A tryptophan sat in a β-strand at one end of the site, whose other strands offered mostly valine, isoleucine and threonine, with a few charged residues. The target was a methyltransferase type 11 domain-containing protein from a Deltaproteobacteria bacterium, and the binder was a nanobody. All structures and changes in binding described here were computed, not measured.

Target sequence: MNFGLLHLSSPKTALAEAYRIIRPGGWYGFTIWAPPDKSPGNRIVEEAVKKHANFNVQLPQGPDYFAFGNPEECRTALGKVGFNNKSLVFRSVTVEWKIPTVSFLFESERDAGVRTAAILAAQKPEVNIAIKNQIQRSVYAYAKDDGFVIPFTAHIVAAQAL

Starting nanobody: QVQLVESGGGLVQAGGSLRLSCAVSGRISSNYIVGWFRQAPGKEREFVAGISWSGNFTYVADSAKGRFTISRDNAKNSVYLQMDSLKPEDTALYYCAAGDAGGLLGFPVEPFVDYWGQGTQVTVSS

Predicted structure:
């Protein structure tokens, strides 16, 4: 059984590949972020990027991390590939991420975010600094103990292969 | 061989608190999530809270957010669920559970649980 973020440019192909390698009766699952209005960690980043970034630059097409935002969309996509529609598990959970420094959220998006990293790479240095500073100011409000605790909302999706 | 032993259940009045403990014996990797499911009479078992064995991530179901806190004691290989502001709808059999996350955000679904405890009853009277 494998969990992973659905982040490929062809999500249908990725689901079909998963179905082919999973044995009948086996489970496949993945995690995707809830929309920013329901996920503070994602909202912090999206608001900073929207406020400061110049979107008139060429960017690679990224996956829509929010395409599987409800159970019916998930059931349809998984059913078309061959998973058992009646076995669908769809859960929304709060994930509290403990990070060590105020800058860690910006650095994680810069280094490991697919679309956000591409946006940041296309910006002038002063724009990157402005985005970083706004994210850090927002993270400051989440101080707890020796670090910071940033809440995210994740959708966990699983289904059984036929 | 991993074993999970729950303790701390009991009867409490609404508004009260309980602390559940789950003692983990045997070897468990840092990729595992250890946590709690509960099953109320006539309902399906549902996820309550979990913590990565590394301690970097905690997971909390919406029904428990703000009232329940999960924590880990490395020295005692134990996971605790602090339950505050208890309500009659929190009445359930609480199971400690452990599963290999396999990735970033796995576990809070039953098919990925590798080990279950026997459960401890929590009863909240009105």
């Amino acid at each position: 059984m494998n969990f992973g973020l659905l982040h490929l440019s062809s999500p249908k192909t990725a689901l079909a590949e998963a179905y082919r390698i999973i044995r009948p009766g086996g489970w496949y699952g993945f995690t995707i972020w809830a929309p920013p209005d329901k996920s503070p960690g994602n909202r912090i980043v999206e608001e900073a990027v929207k406020k400061h970034a110049n979107f008139n630059v060429q960017l690679p097409q990224g996956p829509d991390y929010f395409a599987f935002g409800n159970p019916e969309e998930c059931r349809t996509a998984l059913g078309k590939v061959g998973f058992n529609n009646k076995s669908l598990v769809f859960r929304s959970v709060t994930v509290e991420w403990k990070i060590p420094t105020v800058s860690f959220l910006f650095e994680s998006e810069r280094d490991a975010g697919v679309r956000t990293a591409a946006i940041l790479a296309a910006q002038k240095p002063e724009v990157n600094i402005a985005i970083k500073n706004q994210i850090q100011r927002s993270v400051y409000a989440y101080a707890k103990d020796d670090g910071f605790v940033i809440p995210f909302t994740a959708h966990i999706v699983a289904a059984q292969a036929l | 061989q991993v074993q999970l032993v729950e303790s701390g259940g009991g009867l409490v009045q609404a508004g009260g608190s309980l602390r559940l403990s789950c003692a983990v014996s045997g070897r468990i990797s840092s990729n595992y999530i250890v946590g709690w499911f509960r099953q109320a009479p006539g309902k399906e078992r549902e996820f309550v809270a979990g913590i990565s064995w590394s301690g970097n991530f905690t997971y909390v179901a919406d029904s428990a957010k703000g009232r329940f806190t999960i924590s880990r004691d490395n020295a005692k290989n134990s996971v605790y669920l602090q339950m505050d502001s208890l309500k009659p709808e929190d009445t359930a059999l609480y199971y400690c559970a452990a599963g290999d996350a396999g990735g970033l955000l796995g576990f809070p679904v039953e098919p990925f649980v590798d080990y279950w405890g026997q459960g401890t009853q929590v009863t909240v009277s009105s």

Numbering ran sequentially along each chain, without an antibody scheme. At the outset, the nanobody's CDR2 and adjoining framework made backbone hydrogen bonds with target Thr94, Glu96 and Lys98, while CDR3 lay across the strands from Val95 to Trp27.

## Design 1: positions 103, 105 and 106

With p.Gly103Met + p.Leu105Gln + p.Gly106Tyr, recognition of the target was predicted to deteriorate. In CDR3, Leu105 had packed against target Thr31, Trp33 and Val95, and both glycines had grazed Phe3. The variant could not be placed reliably. Lost hydrophobic contact or added bulk might have been responsible, and the starting design remained the current lead.

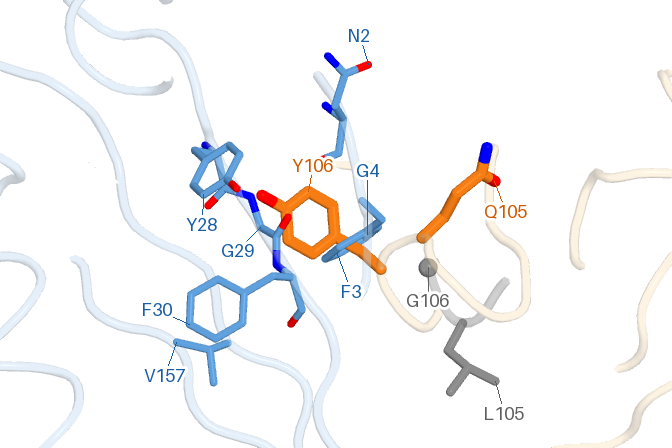
Edits p.Leu105Gln + p.Gly106Tyr, overlaid on the earlier pose near target Phe3, Gly29 and Phe30, with old side chains gray, new ones orange and target residues blue. Throughout, dashed lines are the polar contacts of just the one model drawn; the description keeps to bonds found in a majority of the models.

## Design 2: position 108

The predicted effect of p.Pro108Val on affinity was beneficial. Proline in CDR3 had touched target Ile156, whereas valine reached both Ile156 and Val93. Its branched, nonpolar side chain probably fitted this aliphatic patch better. This design became the current lead.

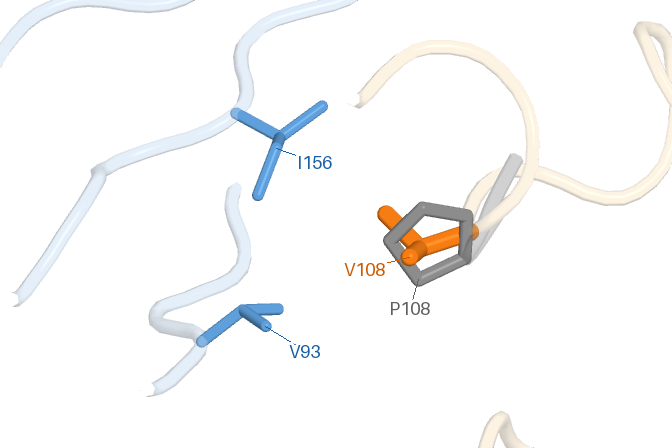
Edit p.Pro108Val with target Val93 and Ile156.

## Design 3: position 112

The p.Phe112Met variant was predicted to be far less able to bind. The CDR3 phenylalanine had rested against target Trp27, and with methionine no dependable pose emerged. A flexible chain was probably a poor substitute for a flat ring beside the tryptophan. Phe112 stayed.

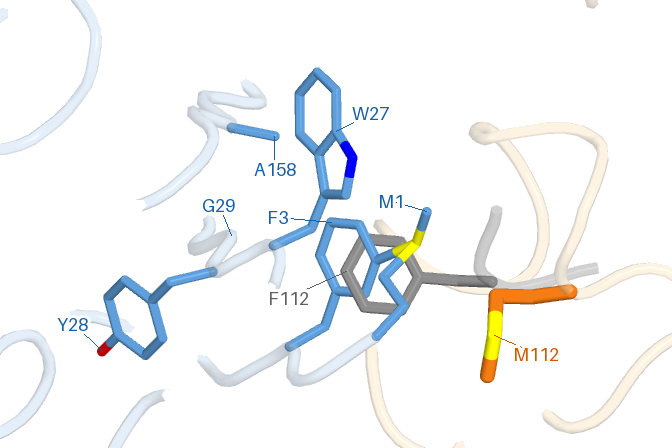
Edit p.Phe112Met near target Phe3, Trp27 and Tyr28.

## Design 4: position 105

As a result of p.Leu105Phe, predicted affinity was essentially neither gained nor lost. Phenylalanine kept leucine's contacts with target Thr31, Val95 and Ile156 and added Trp33. The patch seemed to accept either hydrophobe without rewarding the larger one, and Leu105 was retained.

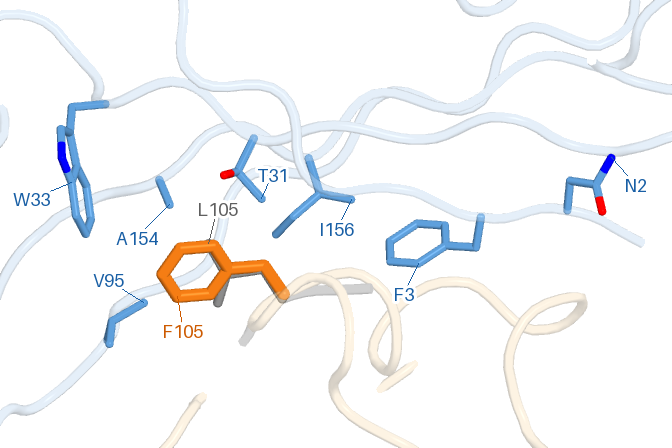
Edit p.Leu105Phe with target Thr31, Trp33, Val95 and Ile156.

## Design 5: positions 58, 108 and 109

Recognition was expected to deteriorate sharply with p.Thr58Leu + p.Val108Ile + p.Val109Ser. Thr58 in CDR2 had hydrogen-bonded to target Glu96, Val108 had met Val93 and Ile156, and Val109 had met Val89. The new pose was uncertain. Removing a hydroxyl beside glutamate, or adding one beside valine, could each have hurt. All three edits were dropped.

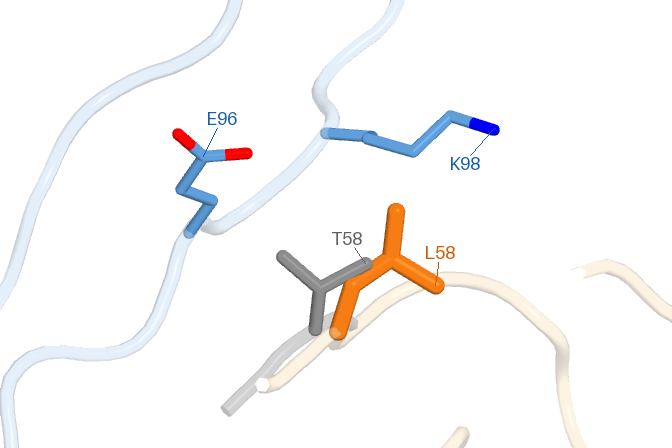
Edit p.Thr58Leu beside target Glu96 and Lys98.

## Design 6: positions 56, 58 and 104

For p.Asn56Tyr + p.Thr58Asn + p.Leu104Asn, the computed effect on affinity was favorable. Tyr56 preserved the backbone bond to target Lys98. Asn58 kept threonine's bonds to Glu96, packed against it and also bonded to Lys98, plausibly because an amide both donates and accepts hydrogen bonds.

In CDR3, Asn104 lay against target Phe3 and bonded to its backbone, where leucine had made no lasting contact. The backbone of binder Gly55 also reached Lys98. The three edits entered the current lead together, their individual shares unknown.

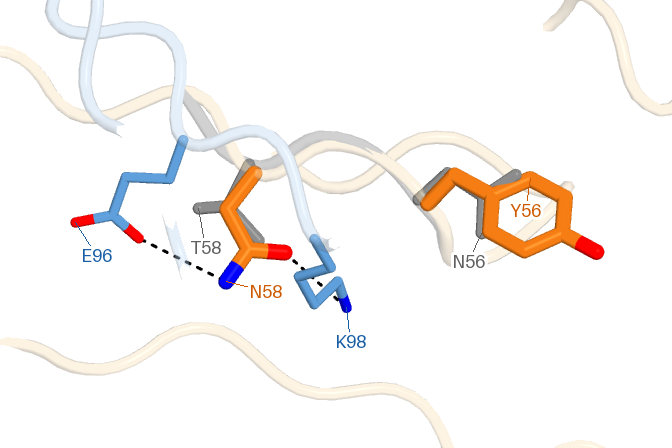
Edits p.Thr58Asn + p.Asn56Tyr with target Glu96 and Lys98.

## Design 7: position 112

The p.Phe112Asn variant was thought to leave the nanobody much less able to bind. In the current lead, Phe112 touched target Met1, Phe3 and Trp27, while the asparagine variant had no trustworthy placement. A small polar amide presumably could not cover such nonpolar neighbors, and the edit was discarded.

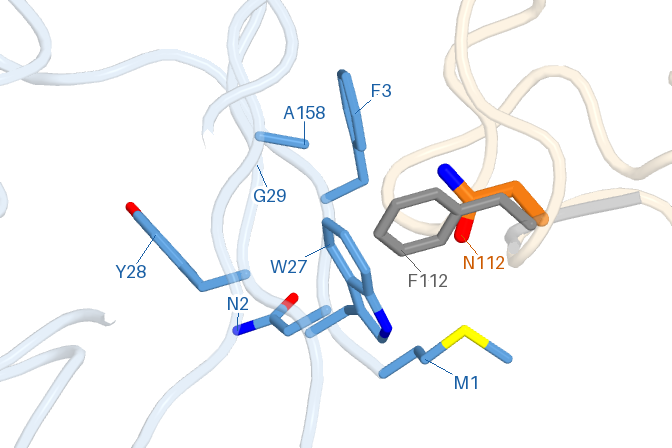
Edit p.Phe112Asn, overlaid on the earlier pose near target Met1, Phe3 and Trp27.

## Design 8: positions 57, 105 and 112

Following p.Phe57Val + p.Leu105Ala + p.Phe112Tyr, much predicted affinity was lost. Phe57 had leaned on target Trp97, Leu105 on Thr31 and Ile156, and Phe112 on Met1, Phe3 and Trp27. No convincing complex was modelled. With two hydrophobes shortened at once, tyrosine's added hydroxyl could not be judged separately. The current lead stood.

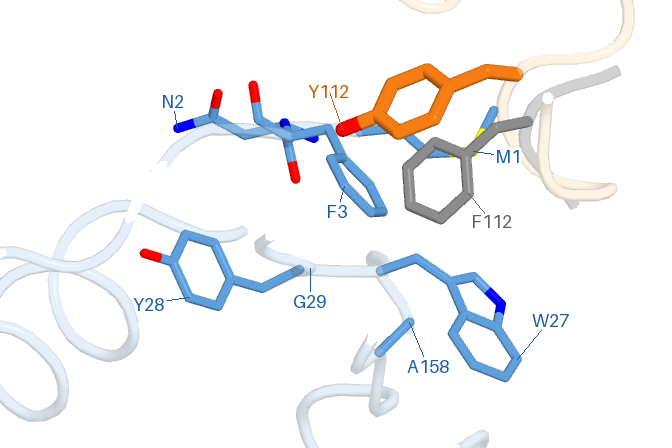
Edit p.Phe112Tyr, overlaid on the earlier pose near target Met1, Phe3 and Trp27.

## Design 9: positions 58, 104 and 108

With p.Asn58Thr + p.Asn104Leu + p.Val108Pro, recognition was predicted to weaken. These reversions cost position 58 its bond to target Lys98, position 104 its hold on Phe3, and position 108 its contact with Val93. Binder Gly55, Leu105 and Phe112 also lost contacts. Tyr56 alone apparently could not sustain the earlier gains, so the reversions were not kept.

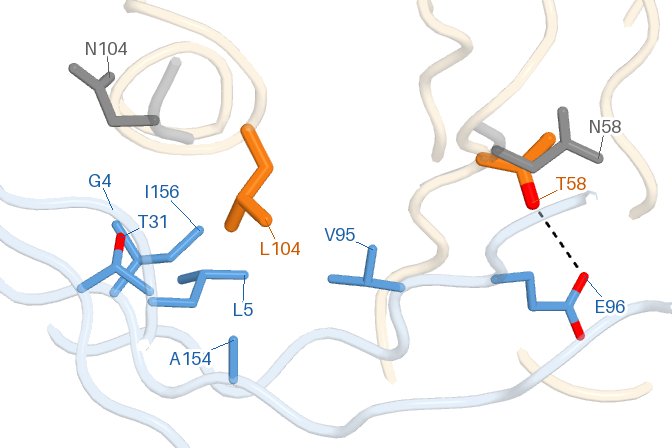
Edits p.Asn58Thr + p.Asn104Leu with target Thr31, Val95, Glu96 and Ile156.

## Design 10: positions 56, 57 and 112

The expected effect of p.Tyr56Glu + p.Phe57Trp + p.Phe112Thr on affinity was strongly detrimental. The original residues had engaged target Lys98, Trp97 and the Trp27 patch, respectively, and the variant's position was unresolved. Losing the ring at 112 fitted earlier results, although the CDR2 edits might have contributed. None was adopted.

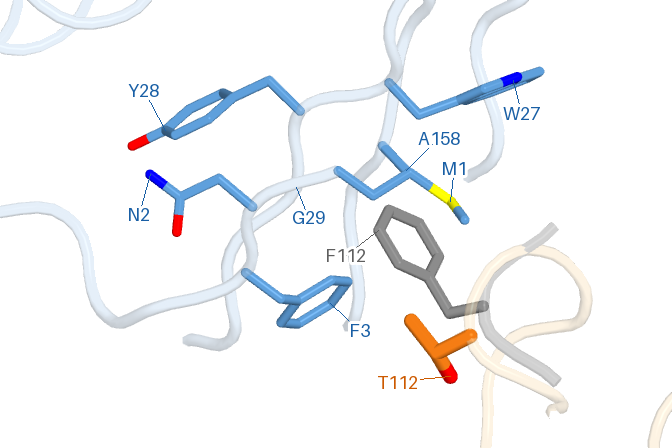
Edit p.Phe112Thr, overlaid on the earlier pose near target Met1, Phe3 and Trp27.

## Design 11: positions 57, 103 and 106

The p.Phe57Ala + p.Gly103Gln + p.Gly106Met variant was predicted to be better able to bind. Ala57 gave up phenylalanine's packing on target Trp97 and only skimmed that strand. Gln103, like glycine, found no steady partner. Met106 settled against Gly29, Phe30 and Ile156, where glycine had merely brushed Phe3.

Binder Asn104 traded Phe3 for a backbone bond to Thr31, Val109 gained Ala158, and Gly55 lost its bond to Lys98. Methionine covering nonpolar surface was a plausible explanation, though it was never tested alone. This design became the current lead.

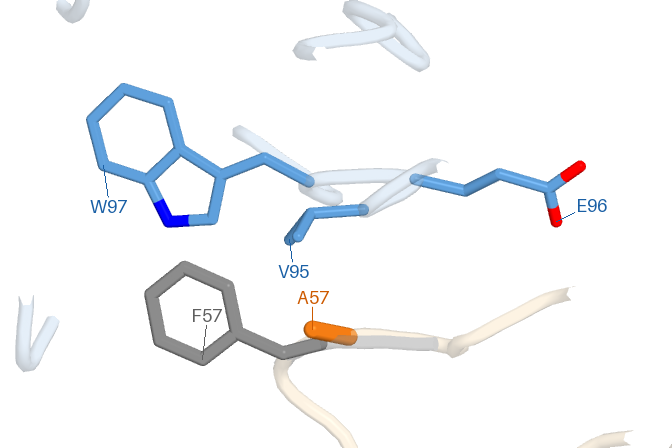
Edit p.Phe57Ala with target Val95, Glu96 and Trp97.

## Design 12: positions 56, 58 and 103

As a result of p.Tyr56Ser + p.Asn58Thr + p.Gln103Leu, predicted affinity fell. Ser56 kept the backbone bond to target Lys98, and position 103 still had no stable contact. Thr58 bonded to Glu96 but lacked asparagine's packing there and its bond to Lys98. That echoed design 9 without isolating the cause. The current lead was unchanged.

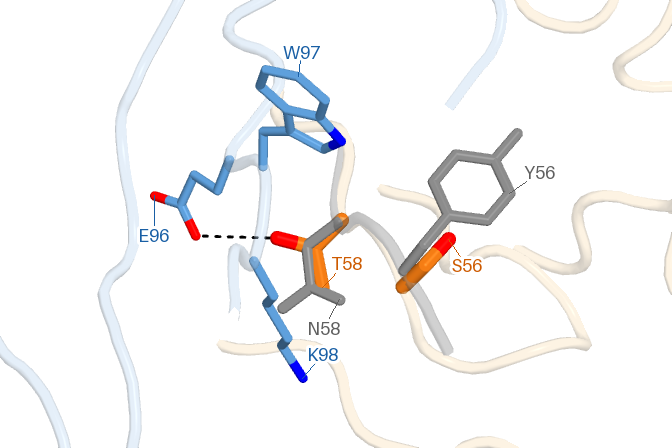
Edits p.Asn58Thr + p.Tyr56Ser with target Glu96, Trp97 and Lys98.

## Design 13: position 101

With p.Ala101Ser, recognition was expected to continue about unaltered. Neither side chain at this CDR3 position steadily touched the target, so the hydroxyl probably had nothing to bind. Ala101 stayed.

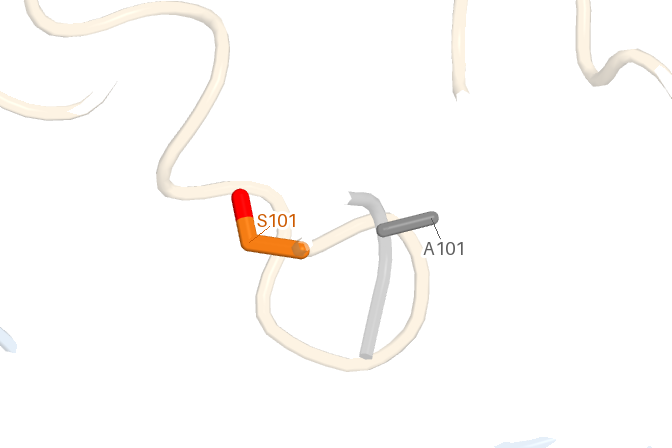
Edit p.Ala101Ser, with no target residue close enough to be drawn.

## Design 14: positions 51, 102 and 105

No appreciable effect on affinity was expected from p.Ile51Thr + p.Gly102Asp + p.Leu105Phe. Position 51 in CDR2 lost a glancing touch on target Lys98, and position 102 remained out of contact. Phe105 added Phe3, Val95 and Ala154 to leucine's Thr31 and Ile156. However, binder Asn58 lost its bond to Lys98, Val108 left Val93, and Val109 left Ala158. Gains and losses might have cancelled, and the edits were set aside.

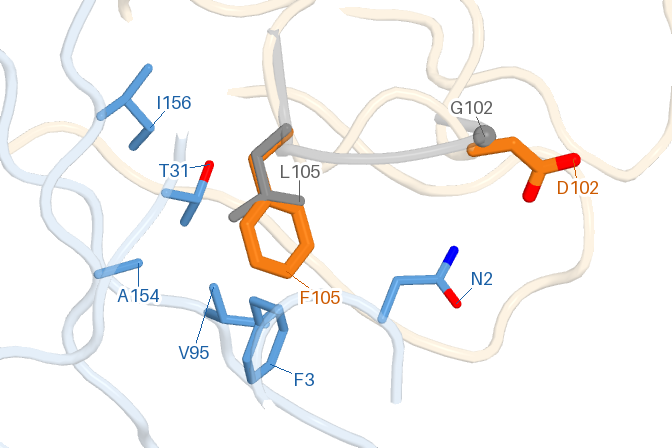
Edits p.Leu105Phe + p.Gly102Asp with target Phe3, Thr31, Val95, Ala154 and Ile156.

## Design 15: position 112

The p.Phe112Leu variant was predicted to be less able to bind. Leucine still packed against target Trp27, although framework Lys65 lost a hydrogen bond to Thr94. Hydrophobic contact alone seemed insufficient to replace the aromatic ring, and Phe112 was kept.

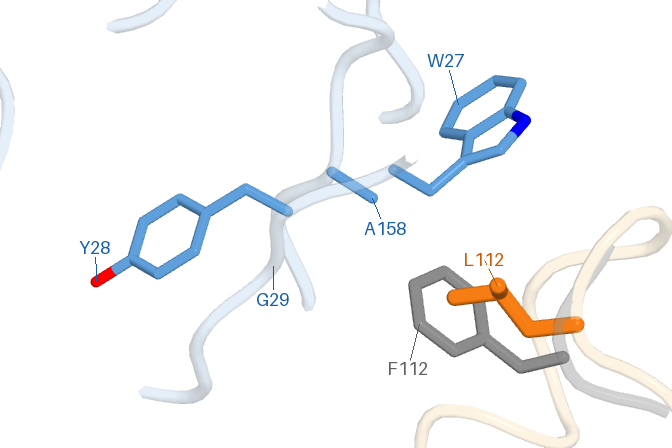
Edit p.Phe112Leu near target Trp27, Tyr28, Gly29 and Ala158.

## Design 16: positions 56, 59 and 102

After p.Tyr56Leu + p.Tyr59His + p.Gly102Ala, predicted affinity dropped steeply. In CDR2, Leu56 kept the backbone bond to target Lys98 and His59 still met Val95. Position 102 stayed clear of the target. Binder Leu105 gained Val95, while Asn58 and Asn104 lost their bonds to Lys98 and Thr31. These modest shifts did not fully explain so large a drop, and the edits were not carried forward.

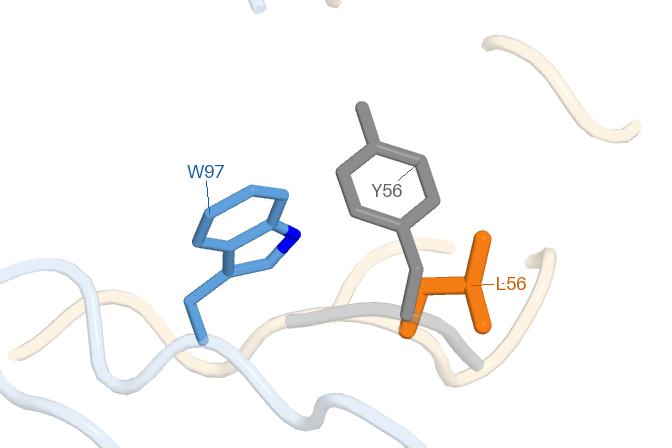
Edit p.Tyr56Leu beside target Trp97.

## What the predictions favored

Design 11 was the best overall, with a confidently modelled interface and far better predicted binding than the start. It carried p.Asn56Tyr + p.Phe57Ala + p.Thr58Asn + p.Gly103Gln + p.Leu104Asn + p.Gly106Met + p.Pro108Val.

Final nanobody: QVQLVESGGGLVQAGGSLRLSCAVSGRISSNYIVGWFRQAPGKEREFVAGISWSGYANYVADSAKGRFTISRDNAKNSVYLQMDSLKPEDTALYYCAAGDAGQNLMFVVEPFVDYWGQGTQVTVSS

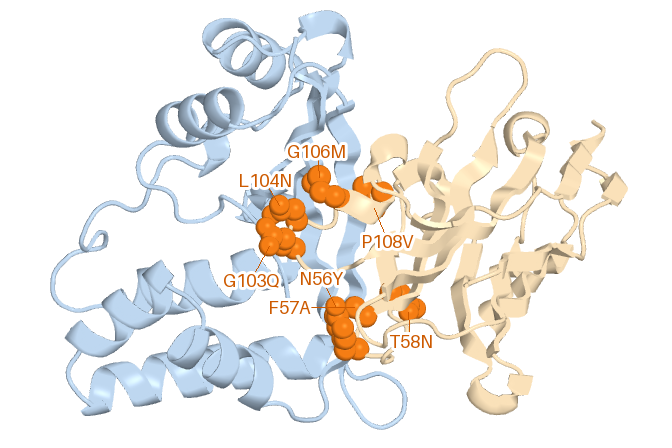
The whole final complex, with the target pale blue, the binder pale orange and side chains that differ from the start as orange spheres.

Along the target's Thr94 to Lys98 strand, the predictions favored backbone pairing through binder positions 56, 58 and 60, with asparagine at 58 bridging Glu96 and Lys98. The best design also had tyrosines at 56 and 59 and managed without a ring at 57. From the framework, Phe47 met target Val93, Lys65 bonded to Thr94, and Glu44 formed a salt bridge with Arg91.

Across the sheet, the predictions favored nonpolar CDR3 side chains: leucine or phenylalanine at 105 against target Thr31 and Ile156, valine at 108 against Val93 and Ile156, and phenylalanine at 112, beside Pro111, against Trp27. Met106 and Val109 extended that cover, though neither was tested alone. Positions 101 to 103 offered no steady contact.

The clearest thing to avoid was replacing Phe112, since every design that did so lost predicted affinity. Small or polar residues at 105 or 109, and replacements for either CDR2 tyrosine, also warranted caution, although that evidence came only from combined edits.